# Mutating an antibody Fv against a DUF1488 family protein

The target is a DUF1488 family protein from Roseobacteraceae: MSIMIVTERDGPATINVSLEDNLNLKATASRAFIDQHVGEGANGNRVTQWFTERSSAVEAAVKAKHDGGTAEAPFDQLTLEGMQ

The starting binder is an antibody Fv: VH: QVQLQQSDAELVKPGASVKISCKASGYTSRYSYMHWVKQKPEQGLEWIGYIIPGKGETKYNEKFKGKATLTADKSSSTAYMQLNSLTSEDSAVYFCKMTGQKYWGQGTTLTVSS VL: DIVMTQSQKFMSTSLGNRVSVTCKASQNIFNFLAWFQQKPGQSPKTLIYSASKRSSGVPDRFTGSGSGTDFTLTINNVQSEDLAEYFCQQGISETLTFGGGTKLEIK

Predicted starting complex, target first:
């Protein structure tokens, strides 16, 4: 399990990602992203499960964004902490 | 992977300041963190702080606020750590370390001697 | 701050044996744990990241296990080149903290 999700009621989710060679990154999924892709009004458990089931794709997208590459949809909509 | 090359060992007197460099060769992300770590014999590793060279953002371990100042020069891909008001307690090996890299910098030995 | 504790400062073993180095976090760090190896006269290098994943080029006789607060680095079939100090480090916070280190000696 290489990701850890922190959720807020009716708010964004923070995705902590542990990547190769101890590269640990933090990304944000907006509430709009959650409502569209996880489900309208999705609670913290649903959000966490949804991301955990897709952890490999999330890891790849966050890594790509860190490296200046192209993140695949829908995870191109995630934002790295400190830049957006 | 990035190679991190640190400046040479320093022998300095108490009360002086020193500036240690860490040059990154290879690709680095604008989001990359450059951490600085202190190692004294028999005392393990202490985190000093980080700089994000792409942003100039810094954060310090409270213990090192006022002691260390972290800067970076993006054009030369070099990060710097200045240590002020040196005492014998500052004698240590100092490492730079970038997130997501297997290897740390080779270390810079600082000896503060009267 | 998250305190990382390695209760064993020194360990001694013979070639071919199995050794385990332990690390305890003061709070849940999930799997955000790295192990570093520092050989005499050298800088540290990453062995294990994400608690159990080996960095490239690390022999498979090094294994990491655990999650949450209790973590173990296991070295199977210890070789002479494994003479080193081993540190754990939590990576859940951007403020890094390290275990105190465990020096492995080989008889």
């Amino acid at each position: 399990m290489s990701i850890m999700i922190v959720t807020e009621r009716d708010g964004p989710a923070t995705i902590n990602v542990s990547l190769e060679d101890n590269l640990n990154l933090k990304a944000t999924a907006s509430r709009a992203f959650i409502d569209q892709h996880v489900g309208e009004g999705a609670n913290g458990n649903r959000v966490t499960q949804w991301f955990t089931e897709r952890s490999s794709a999330v890891e790849a997208a966050v890594k790509a964004k860190h490296d200046g590459g192209t993140a695949e949809a829908p995870f191109d909509q995630l934002t790295l902490e400190g830049m957006q | 992977q990035v190679q991190l090359q640190q400046s040479d060992a320093e022998l300095v007197k108490p009360g002086a300041s020193v500036k240690i460099s860490c040059k990154a060769s290879g690709y680095t992300s604008r989001y990359s963190y450059m951490h600085w770590v202190k190692q004294k014999p028999e005392q393990g590793l202490e985190w000093i702080g980080y700089i994000i060279p792409g942003k100039g953002e810094t954060k310090y371990n409270e213990k090192f606020k006022g002691k260390a100042t972290l800067t970076a020069d993006k054009s030369s891909s070099t990060a710097y750590m200045q240590l002020n008001s040196l005492t014998s307690e500052d004698s240590a090996v100092y490492f730079c370390k970038m997130t997501g890299q297997k290897y740390w910098g080779q270390g810079t030995t600082l000896t503060v001697s009267s | 701050d998250i305190v990382m504790t390695q209760s064993q400062k020194f360990m001694s073993t013979s070639l071919g044996n199995r050794v385990s180095v332990t690390c305890k976090a003061s709070q849940n760090i999930f799997n955000f744990l790295a192990w570093f190896q520092q050989k005499p006269g050298q800088s540290p290098k990453t062995l294990i990241y994400s608690a159990s994943k080996r960095s490239s080029g690390v022999p498979d006789r090094f294994t990491g296990s655990g999650s949450g607060t209790d973590f173990t680095l296991t070295i199977n079939n210890v070789q002479s080149e494994d003479l080193a100090e081993y540190f754990c480090q939590q990576g859940i916070s951007e403020t890094l903290t390290f275990g105190g280190g465990t020096k492995l000696e080989i008889k």

Binder residues are marked VH or VL and numbered sequentially along each chain. Unmarked residues belong to the target.

At the start, VL covers the target's N-terminus and the hairpin from Asn16 to Asn24, which turns at Asp21. VH reaches that turn, helix residues His66 and Asp67, and loop residue Leu80.

All structures and mutation effects here are computed, not measured. Each mutant is built on and compared with the reference, the best design so far.

## Mutant 1

Suppose VH Gln101→Ser + VL Glu94→Asp were introduced. What would happen to binding? VH Gln101 only grazes Asp21, and VL Glu94 has no steady contact.

Result: Little change is predicted, and the reference stays. The shorter side chains remain just as peripheral, which probably explains it.

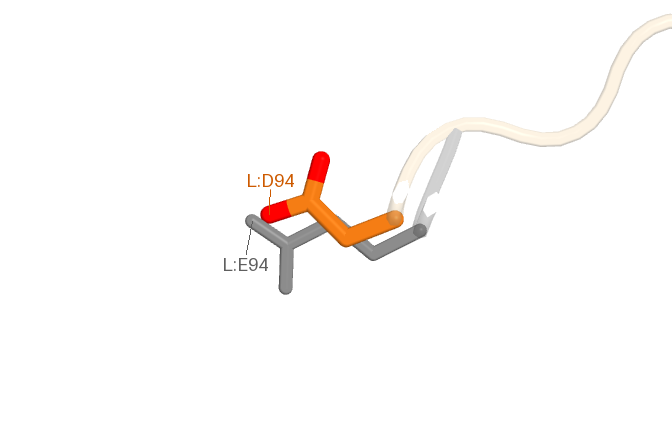
VL Glu94→Asp, old side chain gray and new orange, with no target residue (blue in close-ups) near enough to draw. Here and below, any dashes link polar atoms that lie close in one sampled model; only those that persist from model to model count as bonds in the text.

## Mutant 2

Is VL Phe32→Ile + VL Tyr49→Arg + VL Ile92→Trp harmful or helpful? VL Phe32 lies against Asn16, Val17, Ser18 and Asn24, framework residue VL Tyr49 against Leu19 through Asn22, and VL Ile92 against Met4.

Result: Very harmful, by prediction, and no reliable complex emerges. Losing two flat rings from the hairpin is a plausible cause, though the bulky tryptophan could contribute.

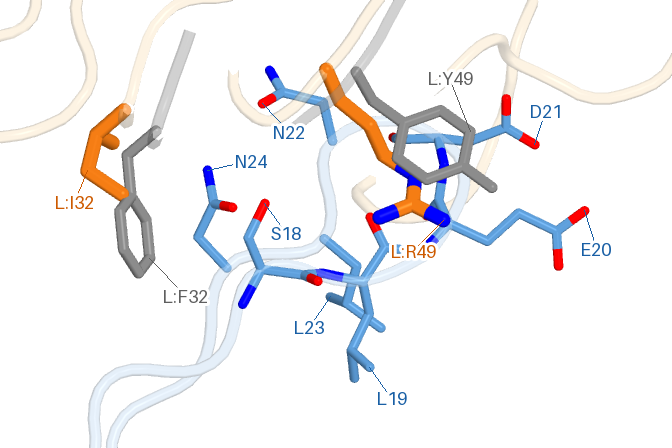
VL Tyr49→Arg and VL Phe32→Ile, laid onto the reference pose beside Ser18 through Asn24.

## Mutant 3

Does VH Gly100→Asp + VL Phe32→Leu make the binder stick better? VH Gly100 skims Glu20 through Leu23, and VL Phe32 rests on the hairpin.

Result: No, predicted binding is far worse, with no dependable pose. Leucine may cover the strands poorly, or the aspartate may be repelled by Glu20 and Asp21.

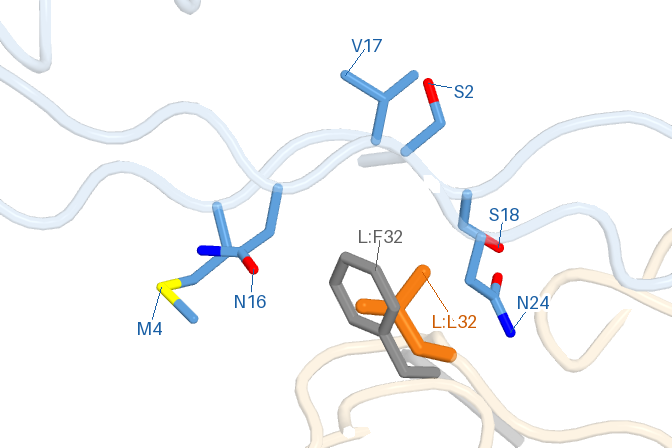
VL Phe32→Leu, laid onto the reference pose near Met4, Asn16, Val17, Ser18 and Asn24.

## Mutant 4

After VH Glu57→Asn + VH Thr99→Asp, how well does the Fv bind? VH Glu57, in CDR-H2, has no lasting contact, and VH Thr99, in CDR-H3, brushes Leu23.

Result: Better than before, by prediction, so this becomes the reference. VH Asn57 still has no steady partner, and VH Asp99 only brushes Asn22 and Leu23. Elsewhere, VH Gly100 gains a backbone hydrogen bond to Asp21 and VL Ile92 meets Asn16, while VH Tyr31 leaves Leu80. The benefit may be indirect, since the mutated residues' contacts do not explain it.

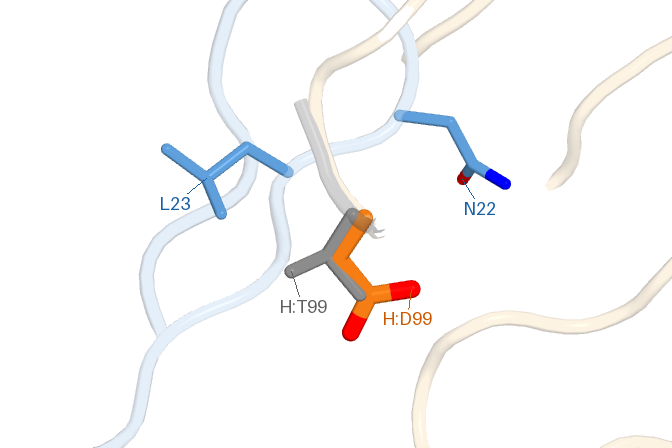
VH Thr99→Asp beside Asn22 and Leu23.

## Mutant 5

Suppose VH Lys55→Asn + VL Gly91→Pro + VL Glu94→Asp were introduced. What would follow? VH Lys55 grazes Gly82 through Gln84, the VL Gly91 backbone hydrogen-bonds to Asn24, and VL Glu94 now sits near the like-charged Glu81.

Result: Binding is expected to improve, and all three mutations enter the reference. VH Asn55 hydrogen-bonds to the Gly82 backbone, VL Pro91 packs against Asn24, and VL Asp94 remains near Glu81. VH Tyr33 gains contacts with Leu25, Met83 and the Glu81 backbone, while hydrogen bonds from VH Tyr27 to Asp67 and VH Gly100 to Asp21 disappear. A closer hold on the C-terminal loop may outweigh those losses, though no mutation can be credited alone.

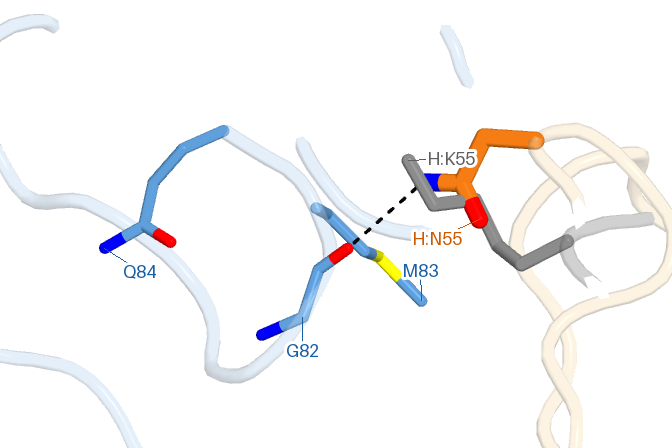
VH Lys55→Asn beside Gly82, Met83 and Gln84.

## Mutant 6

Is VL Phe32→Tyr + VL Tyr49→Leu harmful or helpful? VL Phe32 now spans Ile3, Met4 and Asn16 through Ser18, while VL Tyr49 covers the turn.

Result: Strongly harmful in the prediction, which yields no trustworthy pose. The added hydroxyl may fit badly, or leucine may be too small to cover the turn.

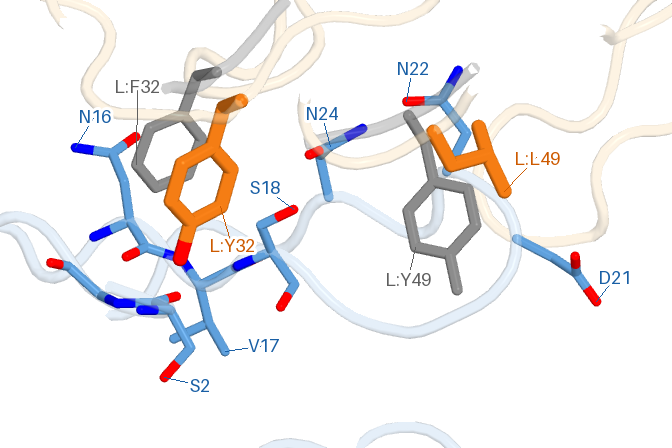
VL Phe32→Tyr and VL Tyr49→Leu, laid onto the reference pose near Ile3, Asn16 through Ser18, Asp21 and Asn22.

## Mutant 7

Does VH Asn57→His + VL Phe32→Tyr tighten binding? In the reference, VH Asn57 hydrogen-bonds to the Gly82 backbone, and VL Phe32 bridges the N-terminal strand and the hairpin.

Result: No, modelled binding is much weaker. VH His57 touches Gly82 without the hydrogen bond. VL Tyr32 bonds to the backbones of Ser2, Met4 and Asn16 but no longer packs on Ile3 or Val17, and VL Asp94 gains a salt bridge to Lys26. The new polar contacts apparently do not repay what is lost.

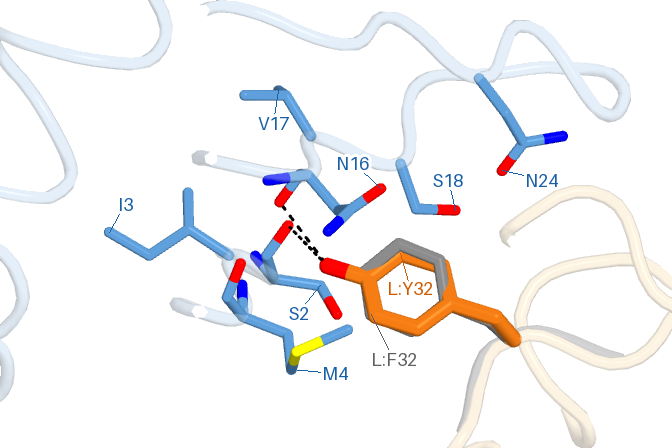
VL Phe32→Tyr among Ser2 through Met4 and Asn16 through Ser18.

## Mutant 8

After VH Tyr31→His + VH Lys59→Ser, how well does the Fv bind? VH Tyr31 lies against His66, Gly68 and Met83, and VH Lys59 forms a salt bridge with Glu81.

Result: Less well, by prediction. The smaller VH His31 misses Gly68, VH Ser59 has no steady contact, and VH Tyr50 loses its hydrogen bond to Glu81. Depriving that carboxylate of two partners is a likely cost.

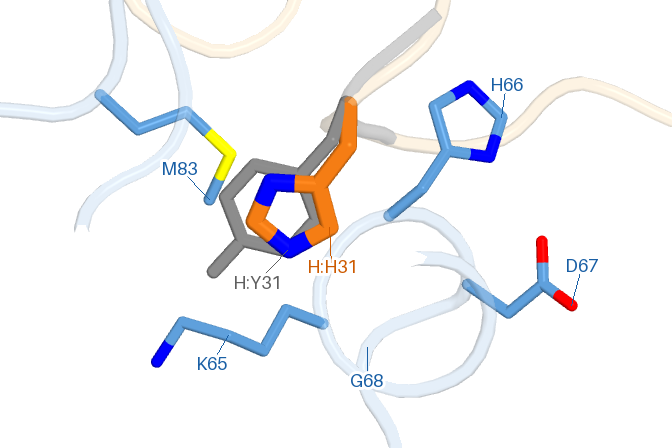
VH Tyr31→His near Lys65 through Gly68 and Met83.

## Mutant 9

Suppose VH Tyr31→Arg + VH Tyr33→Lys + VH Asn55→Lys were introduced. How would binding respond? VH Tyr31 touches His66, Gly68 and Met83. VH Tyr33 packs on Leu25 and Met83 and bonds to the Glu81 backbone, while VH Asn55 bonds to Gly82.

Result: It is predicted to weaken. VH Lys33 forms a salt bridge with Glu81, but VH Arg31 misses Gly68 and VH Lys55 finds no partner. VH Tyr50 loses its bond to Glu81, VH Ile52 leaves Met83, and VL Ile92 loses a backbone bond to Lys26. One charge pair seems a poor trade for so much close fit.

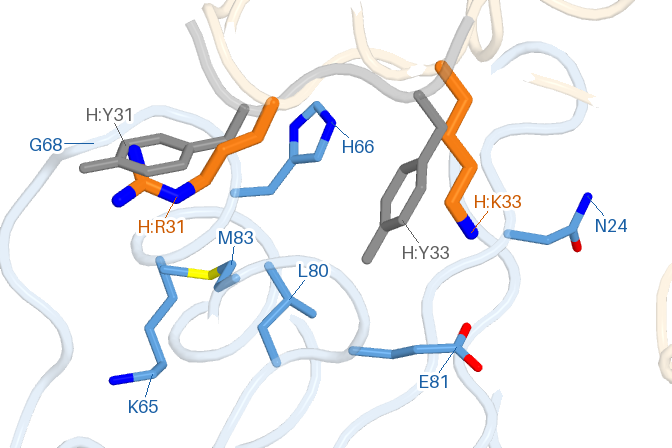
VH Tyr31→Arg and VH Tyr33→Lys near His66, Gly68, Glu81 and Met83.

## Mutant 10

Is VH Tyr33→Lys + VL Ile92→Lys harmful or helpful? VH Tyr33 links Leu25 to the C-terminal loop. VL Ile92 touches Met4 and Asn16, and its backbone bonds to Lys26.

Result: Harmful, according to the prediction. VL Lys92 keeps only Met4. Salt bridges form from VH Lys33 to Glu81 and VL Asp94 to Lys26, yet VH Tyr50 again loses its Glu81 bond and VH Ile52 its Met83 contact. Lysine probably cannot replace the ring's packing against Leu25 and Met83.

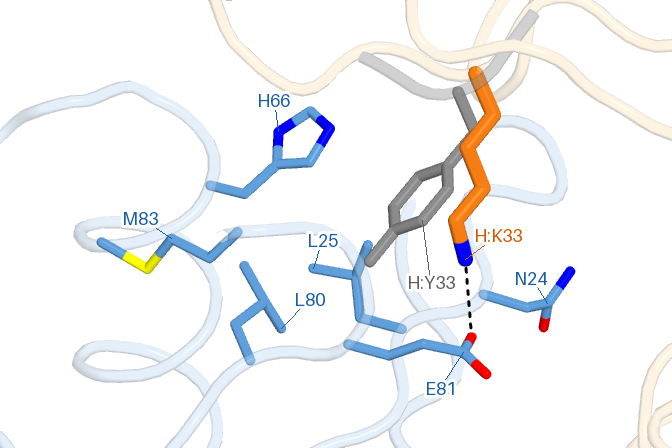
VH Tyr33→Lys near Leu25, Glu81 and Met83.

## Mutant 11

Does VH Tyr33→Gln + VL Phe32→Thr give a better grip? VH Tyr33 sits against Leu25 and Met83, and VL Phe32 across two strands.

Result: No, computed binding is far worse. VH Gln33 merely grazes Glu81 and VL Thr32 merely grazes Ser18. VL Ser50 also loses its hydrogen bond to Ser18, and VH Ile52 leaves Met83. Smaller polar side chains seem to leave both patches uncovered, despite new VH contacts at Asp67 and Gly68.

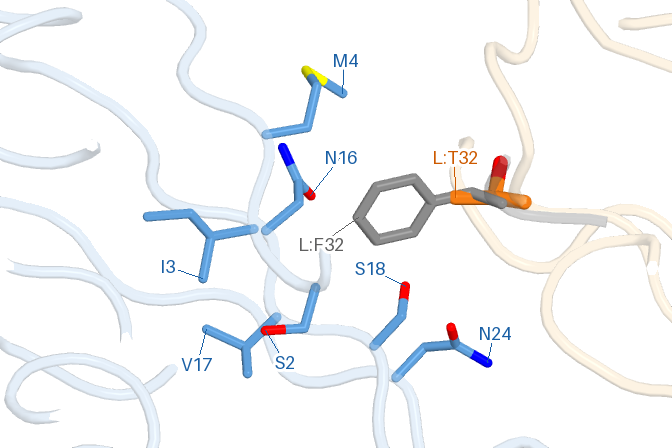
VL Phe32→Thr near Ile3, Met4 and Asn16 through Ser18.

## Mutant 12

After VH Asn57→Glu + VH Asp99→Thr, which restores two starting residues, how well does the Fv bind? VH Asn57 bonds to Gly82, and VH Asp99 lightly touches Asn22, Leu23 and Asn24.

Result: Much less well, by prediction. VH Glu57 loses the bond and lies near Glu81, while VH Thr99 only brushes Leu23. VH Ile52 leaves Gly82 and Met83, and VH Tyr33 leaves Leu25. Charge repulsion may loosen the loop, although the two reversions are not tested separately.

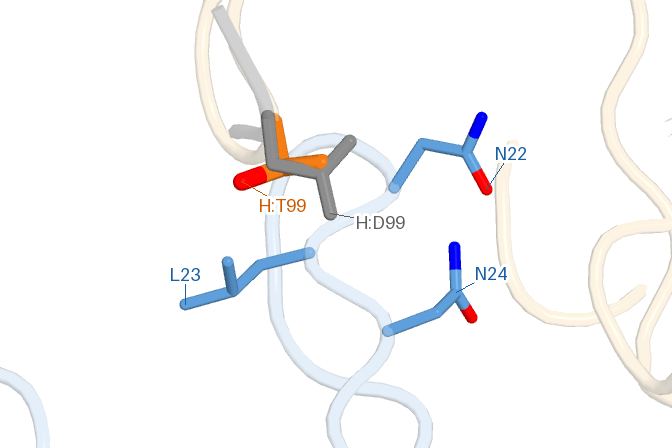
VH Asp99→Thr beside Asn22, Leu23 and Asn24.

## Mutant 13

Suppose VH Tyr50→Phe + VH Asp99→Leu + VL Phe32→Tyr were introduced. What would happen? VH Tyr50 packs on and hydrogen-bonds to Glu81, VH Asp99 borders Asn22 through Asn24, and VL Phe32 covers the strands.

Result: Binding is expected to fall sharply, and no convincing pose is found. Phenylalanine lacks the hydroxyl that serves Glu81, but VL Tyr32 also appears in earlier large losses, so the cause is uncertain.

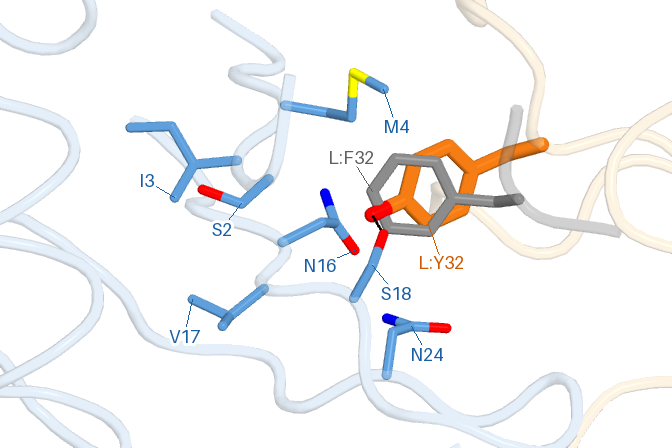
VL Phe32→Tyr with Ser2 through Met4, Asn16 through Ser18, and Asn24.

## Mutant 14

Is VL Phe32→Met + VL Tyr49→Leu harmful or helpful? The two rings cover the hairpin from Asn16 to Asn22.

Result: Very harmful in the modelling, which cannot place the binder with confidence. Both replacements are hydrophobic, suggesting that flat aromatic shape matters at one or both positions.

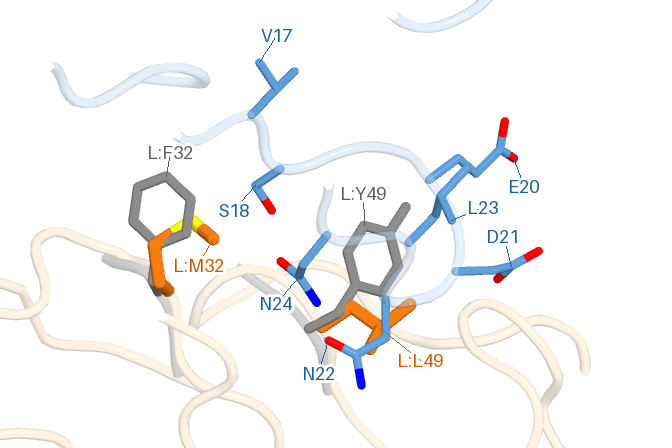
VL Phe32→Met and VL Tyr49→Leu, laid onto the reference pose near Val17, Ser18 and Glu20 through Asn24.

## Mutant 15

Does VH Lys97→Met + VL Ala34→Gln + VL Gln89→Asn strengthen binding? In the reference, all three make only slight contact with Asn22.

Result: No, predicted binding is far worse. VL Gln34 packs on and hydrogen-bonds to Asn22, while the other two lose touch. VH Tyr31 gains Leu80 and Gly82, but VH Tyr33 loses Leu25, Glu81 and Met83. Extra bulk beside Asn22 may shift the target away from that ring.

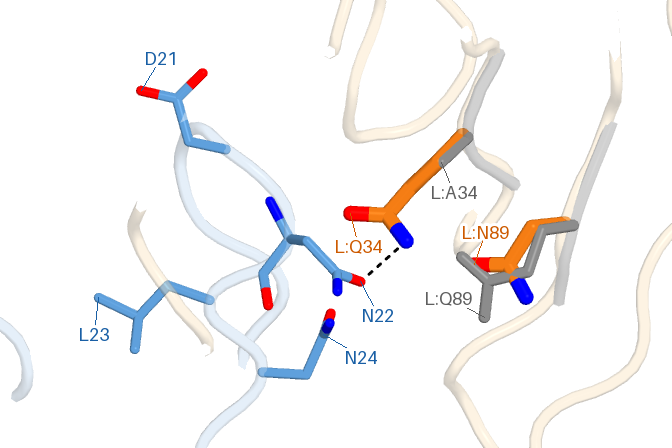
VL Ala34→Gln and VL Gln89→Asn near Asp21 through Asn24, with the old binder laid onto the new pose.

## Mutant 16

After VL Phe32→Thr + VL Ala34→Leu, how well does the Fv bind? VL Phe32 lies across the strands, and VL Ala34 just reaches Asn22.

Result: Far less well, by prediction, with no reliable pose. Threonine probably leaves a gap where the ring was, and leucine may crowd Asn22.

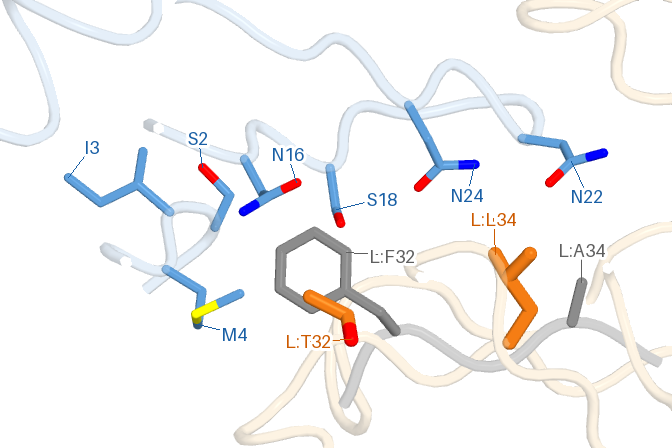
VL Phe32→Thr and VL Ala34→Leu near Met4, Asn16, Ser18, Asn22 and Asn24.

## What the target wants

The best design is mutant 5, carrying VH Lys55→Asn + VH Glu57→Asn + VH Thr99→Asp + VL Gly91→Pro + VL Glu94→Asp. Its interface is confidently modelled, and its predicted binding is far better than the starting Fv's.

Its sequence is: VH: QVQLQQSDAELVKPGASVKISCKASGYTSRYSYMHWVKQKPEQGLEWIGYIIPGNGNTKYNEKFKGKATLTADKSSSTAYMQLNSLTSEDSAVYFCKMDGQKYWGQGTTLTVSS VL: DIVMTQSQKFMSTSLGNRVSVTCKASQNIFNFLAWFQQKPGQSPKTLIYSASKRSSGVPDRFTGSGSGTDFTLTINNVQSEDLAEYFCQQPISDTLTFGGGTKLEIK

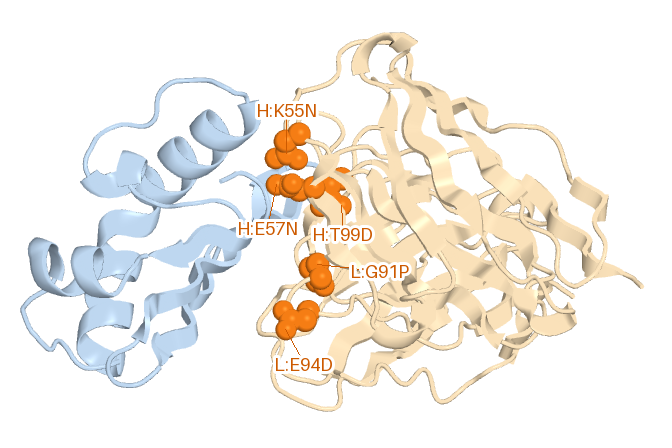
The final complex, with the target pale blue, the binder pale orange and side chains that differ from the start as orange spheres.

On the strands, the predictions favor flat rings at VL Phe32 and VL Tyr49, supported by hydrophobic VL Ile92 against Met4. Every mutant replacing VL Phe32 fares far worse, even with tyrosine, although it is never changed alone.

At the C-terminal loop, they favor packing around Met83 from VH Tyr31, VH Tyr33 and VH Ile52. Neutral amides at VH Asn55 and VH Asn57 suit the Gly82 backbone, while the VH Tyr50 hydroxyl and VH Lys59 charge suit Glu81. VH Asp99 and VL Pro91 accompany gains, but their individual worth is unknown.

The predictions argue against an acid at VH position 57, bulk at VL position 34, and giving up aromatic packing for an extra salt bridge or hydrogen bond.